# Side-chain swaps in an antibody Fv against a bacterial YdhG-like protein

The surface covered by the antibody on this bacterial YdhG-like domain-containing protein ran from a helix, across several loops, to strands bearing both hydrophobic and basic side chains.

Target sequence: MAKQKIELNSEVSAFLDALEHPLRPVIEELRIGILSADNNLTESIKWNGPNYSLGGEDRITMRVQPPTSASIQLIFHRGAKKQERPKSKLIDDPSNLLIWKENDRAVATFKSVADLEEEQPHLTAIVKKWLSAAK

Starting Fv: VH: EVQLQESGPSLVKPSQTLSLTCSVTGDSILLMDLSWIRKFPGNKLEYMGYIMLNDDTYYHPSLKSRISITRDTSKNQYYLQLNSVTTEDTATYYCARNGGDYWGQGTSVTVSS VL: DIVLTQSPATLSVTPGDSVSLSCRASQSIRKNLHWYQQKSHESPRLLIKYASQLESGIPSRFSGSGSGTDFTLSINSVETEDFGMYFCQQIYTDPQTFGGGTKLEIK

Computed backbone of the complex, before any changes:
Amino acid sequence: MAKQKIELNSEVSAFLDALEHPLRPVIEELRIGILSADNNLTESIKWNGPNYSLGGEDRITMRVQPPTSASIQLIFHRGAKKQERPKSKLIDDPSNLLIWKENDRAVATFKSVADLEEEQPHLTAIVKKWLSAAK
Amino acid sequence: EVQLQESGPSLVKPSQTLSLTCSVTGDSILLMDLSWIRKFPGNKLEYMGYIMLNDDTYYHPSLKSRISITRDTSKNQYYLQLNSVTTEDTATYYCARNGGDYWGQGTSVTVSS
Amino acid sequence: DIVLTQSPATLSVTPGDSVSLSCRASQSIRKNLHWYQQKSHESPRLLIKYASQLESGIPSRFSGSGSGTDFTLSINSVETEDFGMYFCQQIYTDPQTFGGGTKLEIK
């Protein structure tokens, strides 16, 4: 299967259509940016927002609620299954895009397409590092 | 399947602090947003506030000075504290997952001398 | 705060009737409205999310419609198990709010 095409999950798209979030352009770029990082990622709705899984394990969740929010957040995590906490941050983020809540849970925040375009190379690096380290 | 269950006192005296626990089974609360909602006598529902999986909170403005919502991920529990209660805080208290798809059974709390 | 006004307050029907319950918002909430059923001594049960999306496991006789300020929950051919309270909730902006409810009761 060629990996040139990013196919967006239609149930996620329908969810977002109904939501009518003013930052839909940011959401769409994040969906594509996340999915393009690894062709084995799958997209679904979980925890009331777009959710990204690798090998059946949840890794990134997008917060899109409420629709009046001035920002879209990505939550980087290792899924719901309890695991021993890492002794240090799971990845190194020299861009400081991530705000860490735990050594294995962090948040990135985006307020506009312009902000996202500026941060896109950093986000791409973070997604790839996270997927590798969270295995 | 996810299950939520509220626990705590059924009777609290005026001016005291109401403390409730929401225990979650079937999933970890690490990735959960949770709301506290109460139903007054007469069937009026009030959305009290919520805690997000990033630990940010939102509180209804009328309650902000006396409400606290917290969680303990090691115990898989959420907590509600409501300070300085009055008889007007008499209600059935629910915890519910964001989106409204899972609710606890509710716990009746009476505030009375 | 966004006020949700539900009407009628009580609706008395015979099983088999088709009914519509109204929820009106004090300002546009687009499609950010949920519908719940609550029977005596039970927790609220989500029926419809985002105005029109049927929740998994809810019978297809339930449907929702509307956008902006005017929303309708429809029950096609009411069954005896459908009697109880119905609430709408807006999830558009904080604080989230609920309507006052409609009691669906047997005639």

Residues were numbered sequentially along each chain, not by an antibody convention. All structures and binding effects described here were predicted by computation, and none was measured. Each variant was compared with the reference, the best design up to that point, initially the starting Fv.

## Heavy-chain Leu31 to glycine and Asp33 to glutamate

With glycine in place of heavy-chain Leu31 and glutamate in place of Asp33, the variant scored below the reference. The leucine had rested against target Trp47, His77, Gly79 and Ala80, and the aspartate had formed a salt bridge with target Arg63. The new complex could not be modelled reliably, but losing the leucine's packing was a plausible cost.

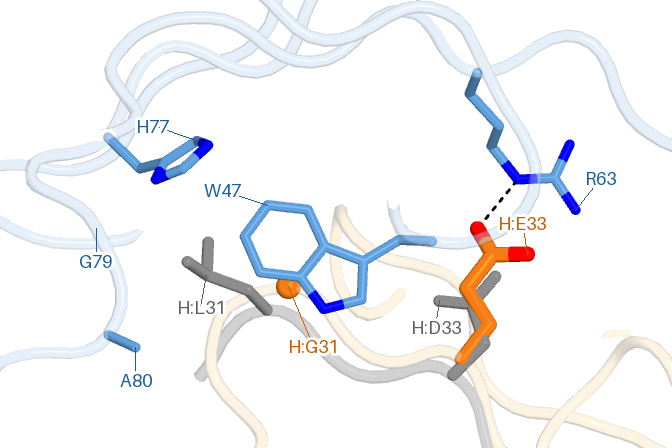
Heavy-chain Leu31 to glycine and Asp33 to glutamate, with old side chains gray, new ones orange, and target Trp47, Arg63, His77, Gly79 and Ala80 blue. Each close-up shows one of several predicted models, with close polar atoms joined by dashes; the text counts only contacts that most of the models share.

## Light-chain Thr93 to tryptophan

Tryptophan in place of light-chain Thr93 was expected to reduce affinity. The threonine had touched and hydrogen-bonded to target Thr68. The indole's position was uncertain, though such a large ring probably could not reproduce that close polar pairing.

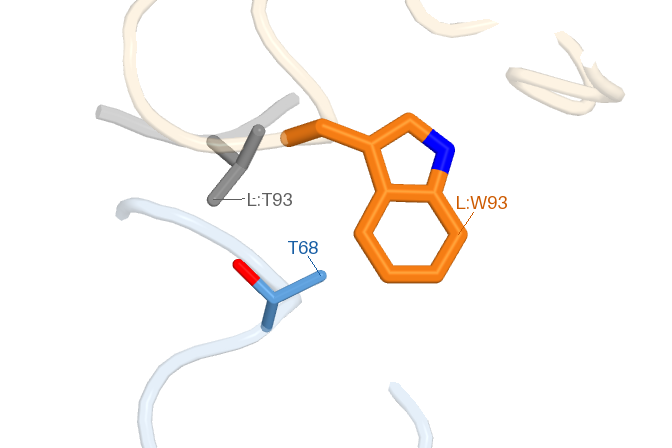
Light-chain Thr93 to tryptophan, with target Thr68.

## Heavy-chain Met52 to tyrosine and light-chain Tyr92 to leucine

Tyrosine in place of heavy-chain Met52, with leucine in place of light-chain Tyr92, scored about level with the reference and was not retained. The new tyrosine lay against target Arg63, as methionine had. Leucine kept the packing and backbone hydrogen bond to target Thr68 but lost contact with Pro67. The heavy-chain Asp33 salt bridge and light-chain Thr93 hydrogen bond also disappeared, so the contacts did not explain the even result.

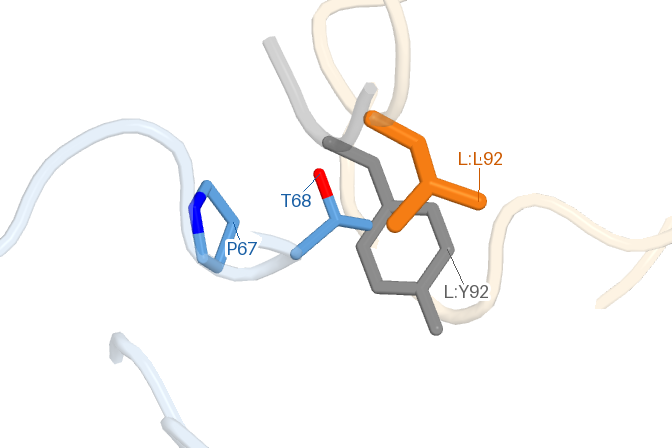
Light-chain Tyr92 to leucine, with target Pro67 and Thr68.

## Heavy-chain Ser28 to methionine and light-chain Tyr92 to arginine

A variant with methionine in place of heavy-chain Ser28 and arginine in place of light-chain Tyr92 scored far below the reference. Serine had contacted target Ala80, and tyrosine had covered target Pro67 and Thr68. No dependable model emerged, leaving added bulk at the first site and charge at the second as possible causes.

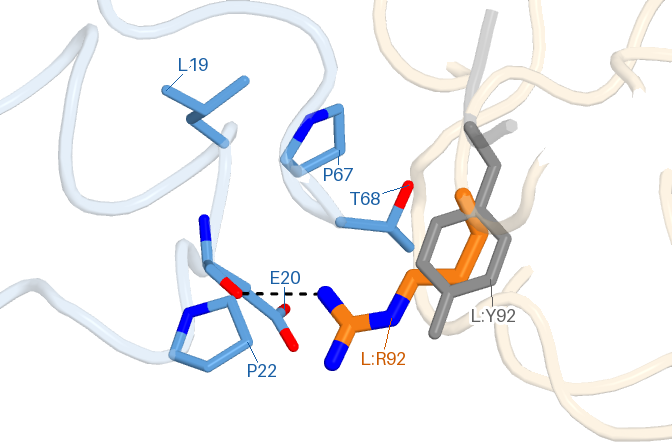
Light-chain Tyr92 to arginine, with target Leu19, Glu20, Pro67 and Thr68.

## Heavy-chain Leu31 to histidine and light-chain Lys31 to isoleucine

Histidine in place of heavy-chain Leu31, together with isoleucine in place of light-chain Lys31, was far inferior by the score. The lysine had only grazed target Ala18 and Glu20, whereas the leucine had occupied the patch around target Trp47. A polar imidazole may have suited that patch poorly, but the binding geometry was uncertain and the swaps were not separated.

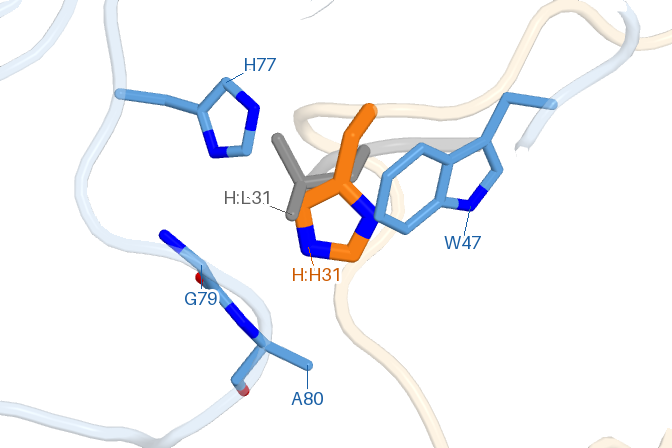
Heavy-chain Leu31 to histidine, with target Trp47, His77, Gly79 and Ala80.

## Heavy-chain Leu31 to tyrosine

Tyrosine in place of heavy-chain Leu31, alone, scored below the reference. Its contacts could not be assigned with confidence. Taken with the glycine and histidine variants, this suggested that the patch at target Trp47 and His77 preferred a medium-sized aliphatic side chain.

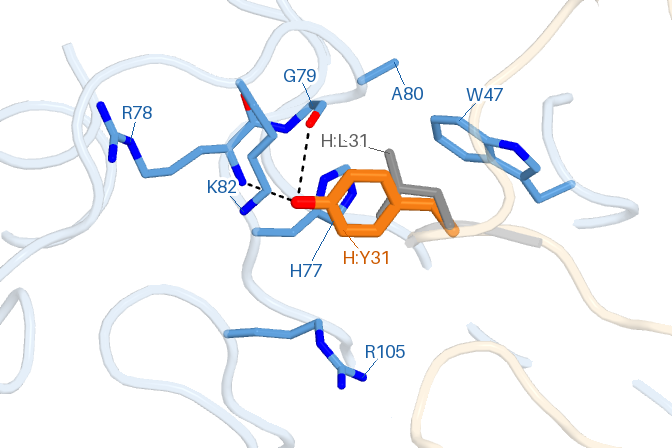
Heavy-chain Leu31 to tyrosine, with target residues including Trp47, His77, Gly79 and Ala80.

## Heavy-chain Ser28 to arginine and Leu53 to phenylalanine

Arginine in place of heavy-chain Ser28 and phenylalanine in place of Leu53 were expected to reduce affinity sharply. Serine had sat against target Ala80, while leucine had met target Ile75 and bonded through its backbone to Arg105. Either larger residue might have crowded its site, although no trustworthy arrangement was obtained to show this.

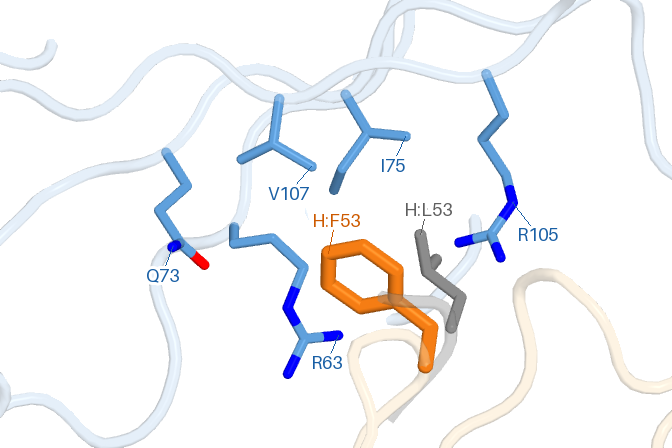
Heavy-chain Leu53 to phenylalanine, with target Arg63, Gln73, Ile75, Arg105 and Val107.

## Light-chain Asn32 to aspartate

With aspartate in place of light-chain Asn32, the design scored far below the reference. The asparagine had only brushed target Leu19 and Pro67, and the variant could not be placed reliably. Because the two side chains are nearly the same shape, the likely penalty was a negative charge beside nonpolar residues.

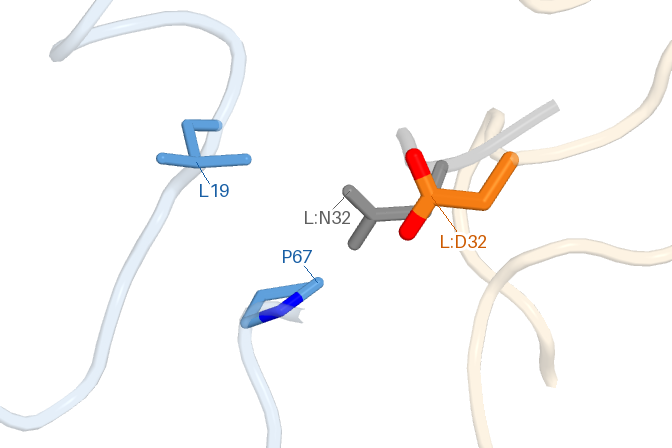
Light-chain Asn32 to aspartate, with target Leu19 and Pro67.

## Heavy-chain Ser28 to tryptophan and Asp56 to tyrosine

The pairing of tryptophan in place of heavy-chain Ser28 and tyrosine in place of Asp56 was markedly inferior by the score. Serine had contacted target Ala80, and aspartate had scarcely reached target Lys101. The new contacts remained unresolved. Every variant enlarging position 28 fared badly, hinting at limited room, but each carried a second swap.

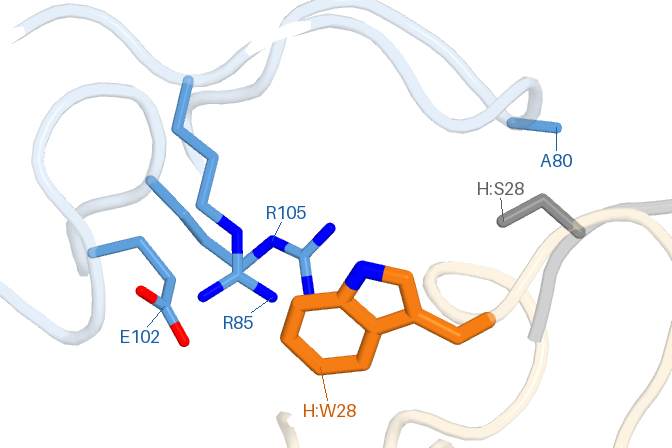
Heavy-chain Ser28 to tryptophan, with target Ala80, Arg85, Glu102 and Arg105.

## Heavy-chain Asp33 to glutamate and Leu53 to valine

Glutamate in place of heavy-chain Asp33 and valine in place of Leu53 left predicted affinity essentially unchanged, and the reference stood. Glutamate preserved the salt bridge to target Arg63 and also lay against it. Valine kept the contact with target Ile75 and the backbone bond to Arg105. These conservative swaps apparently preserved the chemistry that mattered, although heavy-chain Asn54 lost its hydrogen bond to target Gln73.

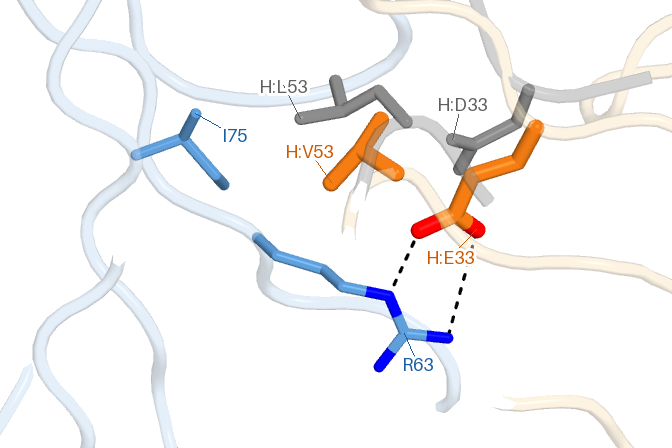
Heavy-chain Leu53 to valine and Asp33 to glutamate, with target Arg63 and Ile75.

## Heavy-chain Met32 to glycine and Leu53 to methionine

With glycine in place of heavy-chain Met32 and methionine in place of Leu53, the variant scored above the reference and replaced it. Position 32 only skimmed target Trp47 before and after. Met53 retained the leucine's contacts and also reached target Thr61. Its flexible, unbranched side chain may have fitted the strand surface better, though the glycine could also have helped by letting its loop adjust.

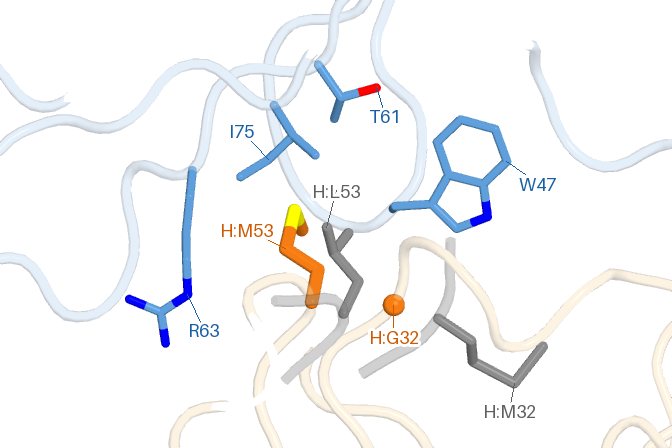
Heavy-chain Leu53 to methionine and Met32 to glycine, with target Trp47, Thr61, Arg63 and Ile75.

## Light-chain Arg30 to histidine and Gln96 to arginine

Histidine in place of light-chain Arg30, combined with arginine in place of Gln96, was superior by the score, and both swaps were carried forward. Arg30 had engaged target Glu20 through packing, a salt bridge and a hydrogen bond to its backbone. Histidine still touched and hydrogen-bonded to Glu20, without the salt bridge. Gln96 had made no consistent target contact, and its replacement brought positive charge near target Arg63. These contacts did not account for the gain.

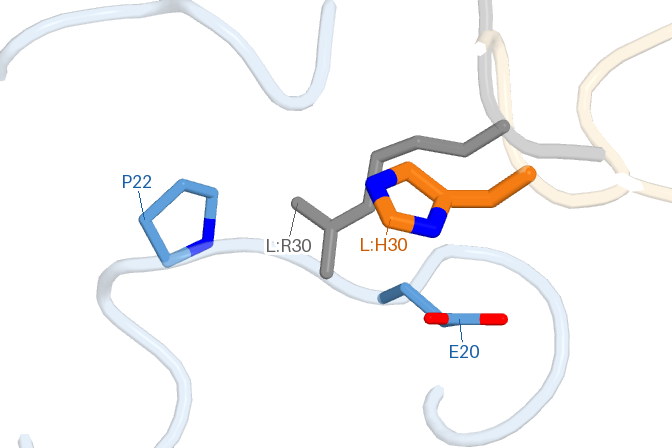
Light-chain Arg30 to histidine, with target Glu20 and Pro22.

## Heavy-chain Asp33 to tryptophan

Tryptophan in place of heavy-chain Asp33 was expected to enhance affinity, and this variant became the reference. The salt bridge to target Arg63 gave way to packing against target Trp47 and hydrogen bonds to its backbone and to Asn48. The indole's broad surface and ability to donate a hydrogen bond probably outweighed the lost charge pair.

Nearby, heavy-chain Met53 reached target Trp47, and heavy-chain Leu30 shifted its packing from target Arg105 to Ala80 while gaining a backbone bond to Arg105. Heavy-chain Asp55 lost its salt bridge to that arginine, and light-chain Tyr50 lost contact with target Ala18.

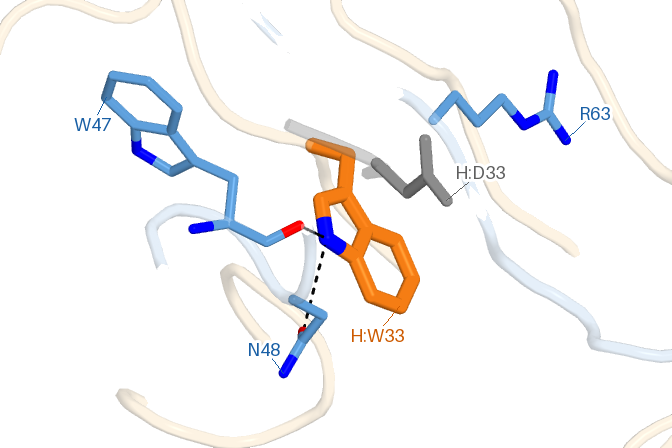
Heavy-chain Asp33 to tryptophan, with target Trp47, Asn48 and Arg63.

## Heavy-chain Met52 to glutamine

Glutamine in place of heavy-chain Met52 scored far below the reference. It kept the contact with target Arg63 and added a hydrogen bond, while heavy-chain Asp55 regained its salt bridge. However, heavy-chain Trp33 and Asn54 lost their packing against target Trp47 and Ile75, respectively, and heavy-chain Leu30 lost its bond to target Arg105. The polar gains apparently did not repay the disturbed packing.

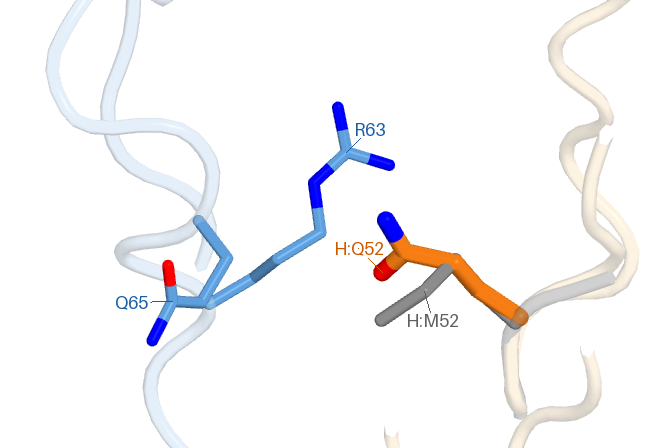
Heavy-chain Met52 to glutamine, with target Arg63 and Gln65.

## The combined swaps and the target's preferences

The best design scored far above the start. It carried heavy-chain Gly32, Trp33 and Met53 with light-chain His30 and Arg96, and its interface was predicted with confidence.

Final Fv: VH: EVQLQESGPSLVKPSQTLSLTCSVTGDSILLGWLSWIRKFPGNKLEYMGYIMMNDDTYYHPSLKSRISITRDTSKNQYYLQLNSVTTEDTATYYCARNGGDYWGQGTSVTVSS VL: DIVLTQSPATLSVTPGDSVSLSCRASQSIHKNLHWYQQKSHESPRLLIKYASQLESGIPSRFSGSGSGTDFTLSINSVETEDFGMYFCQQIYTDPRTFGGGTKLEIK

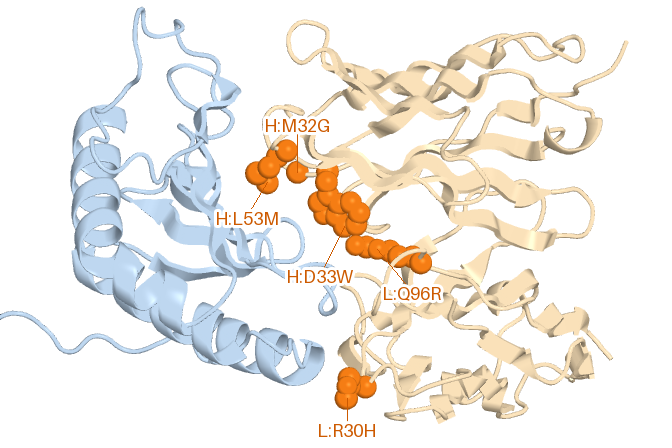
The whole final complex, with the target pale blue, the binder pale orange and side chains differing from the start as orange spheres.

The predictions favored hydrophobic packing around target Trp47 and Ile75, supplied by heavy-chain leucine at 31, tryptophan at 33 and methionine at 53, the last introduced together with glycine at 32. Target Arg63 was served by a largely nonpolar side chain at heavy-chain 52, with polar partners at heavy-chain Tyr50 and Asp56. On the light chain, the favored design placed His30 at target Glu20, a neutral Asn32 at the backbone of target Leu19, Tyr50 against target Phe15 and Gln65, and Tyr92 and a small, polar Thr93 at target Thr68.

Single swaps argued against tyrosine at heavy-chain 31, glutamine at heavy-chain 52, aspartate at light-chain 32 and tryptophan at light-chain 93. Paired swaps argued, less certainly, against bulk at heavy-chain 28. Overall, the predictions favored preserving the packing around target Trp47 over adding polar bonds at its expense.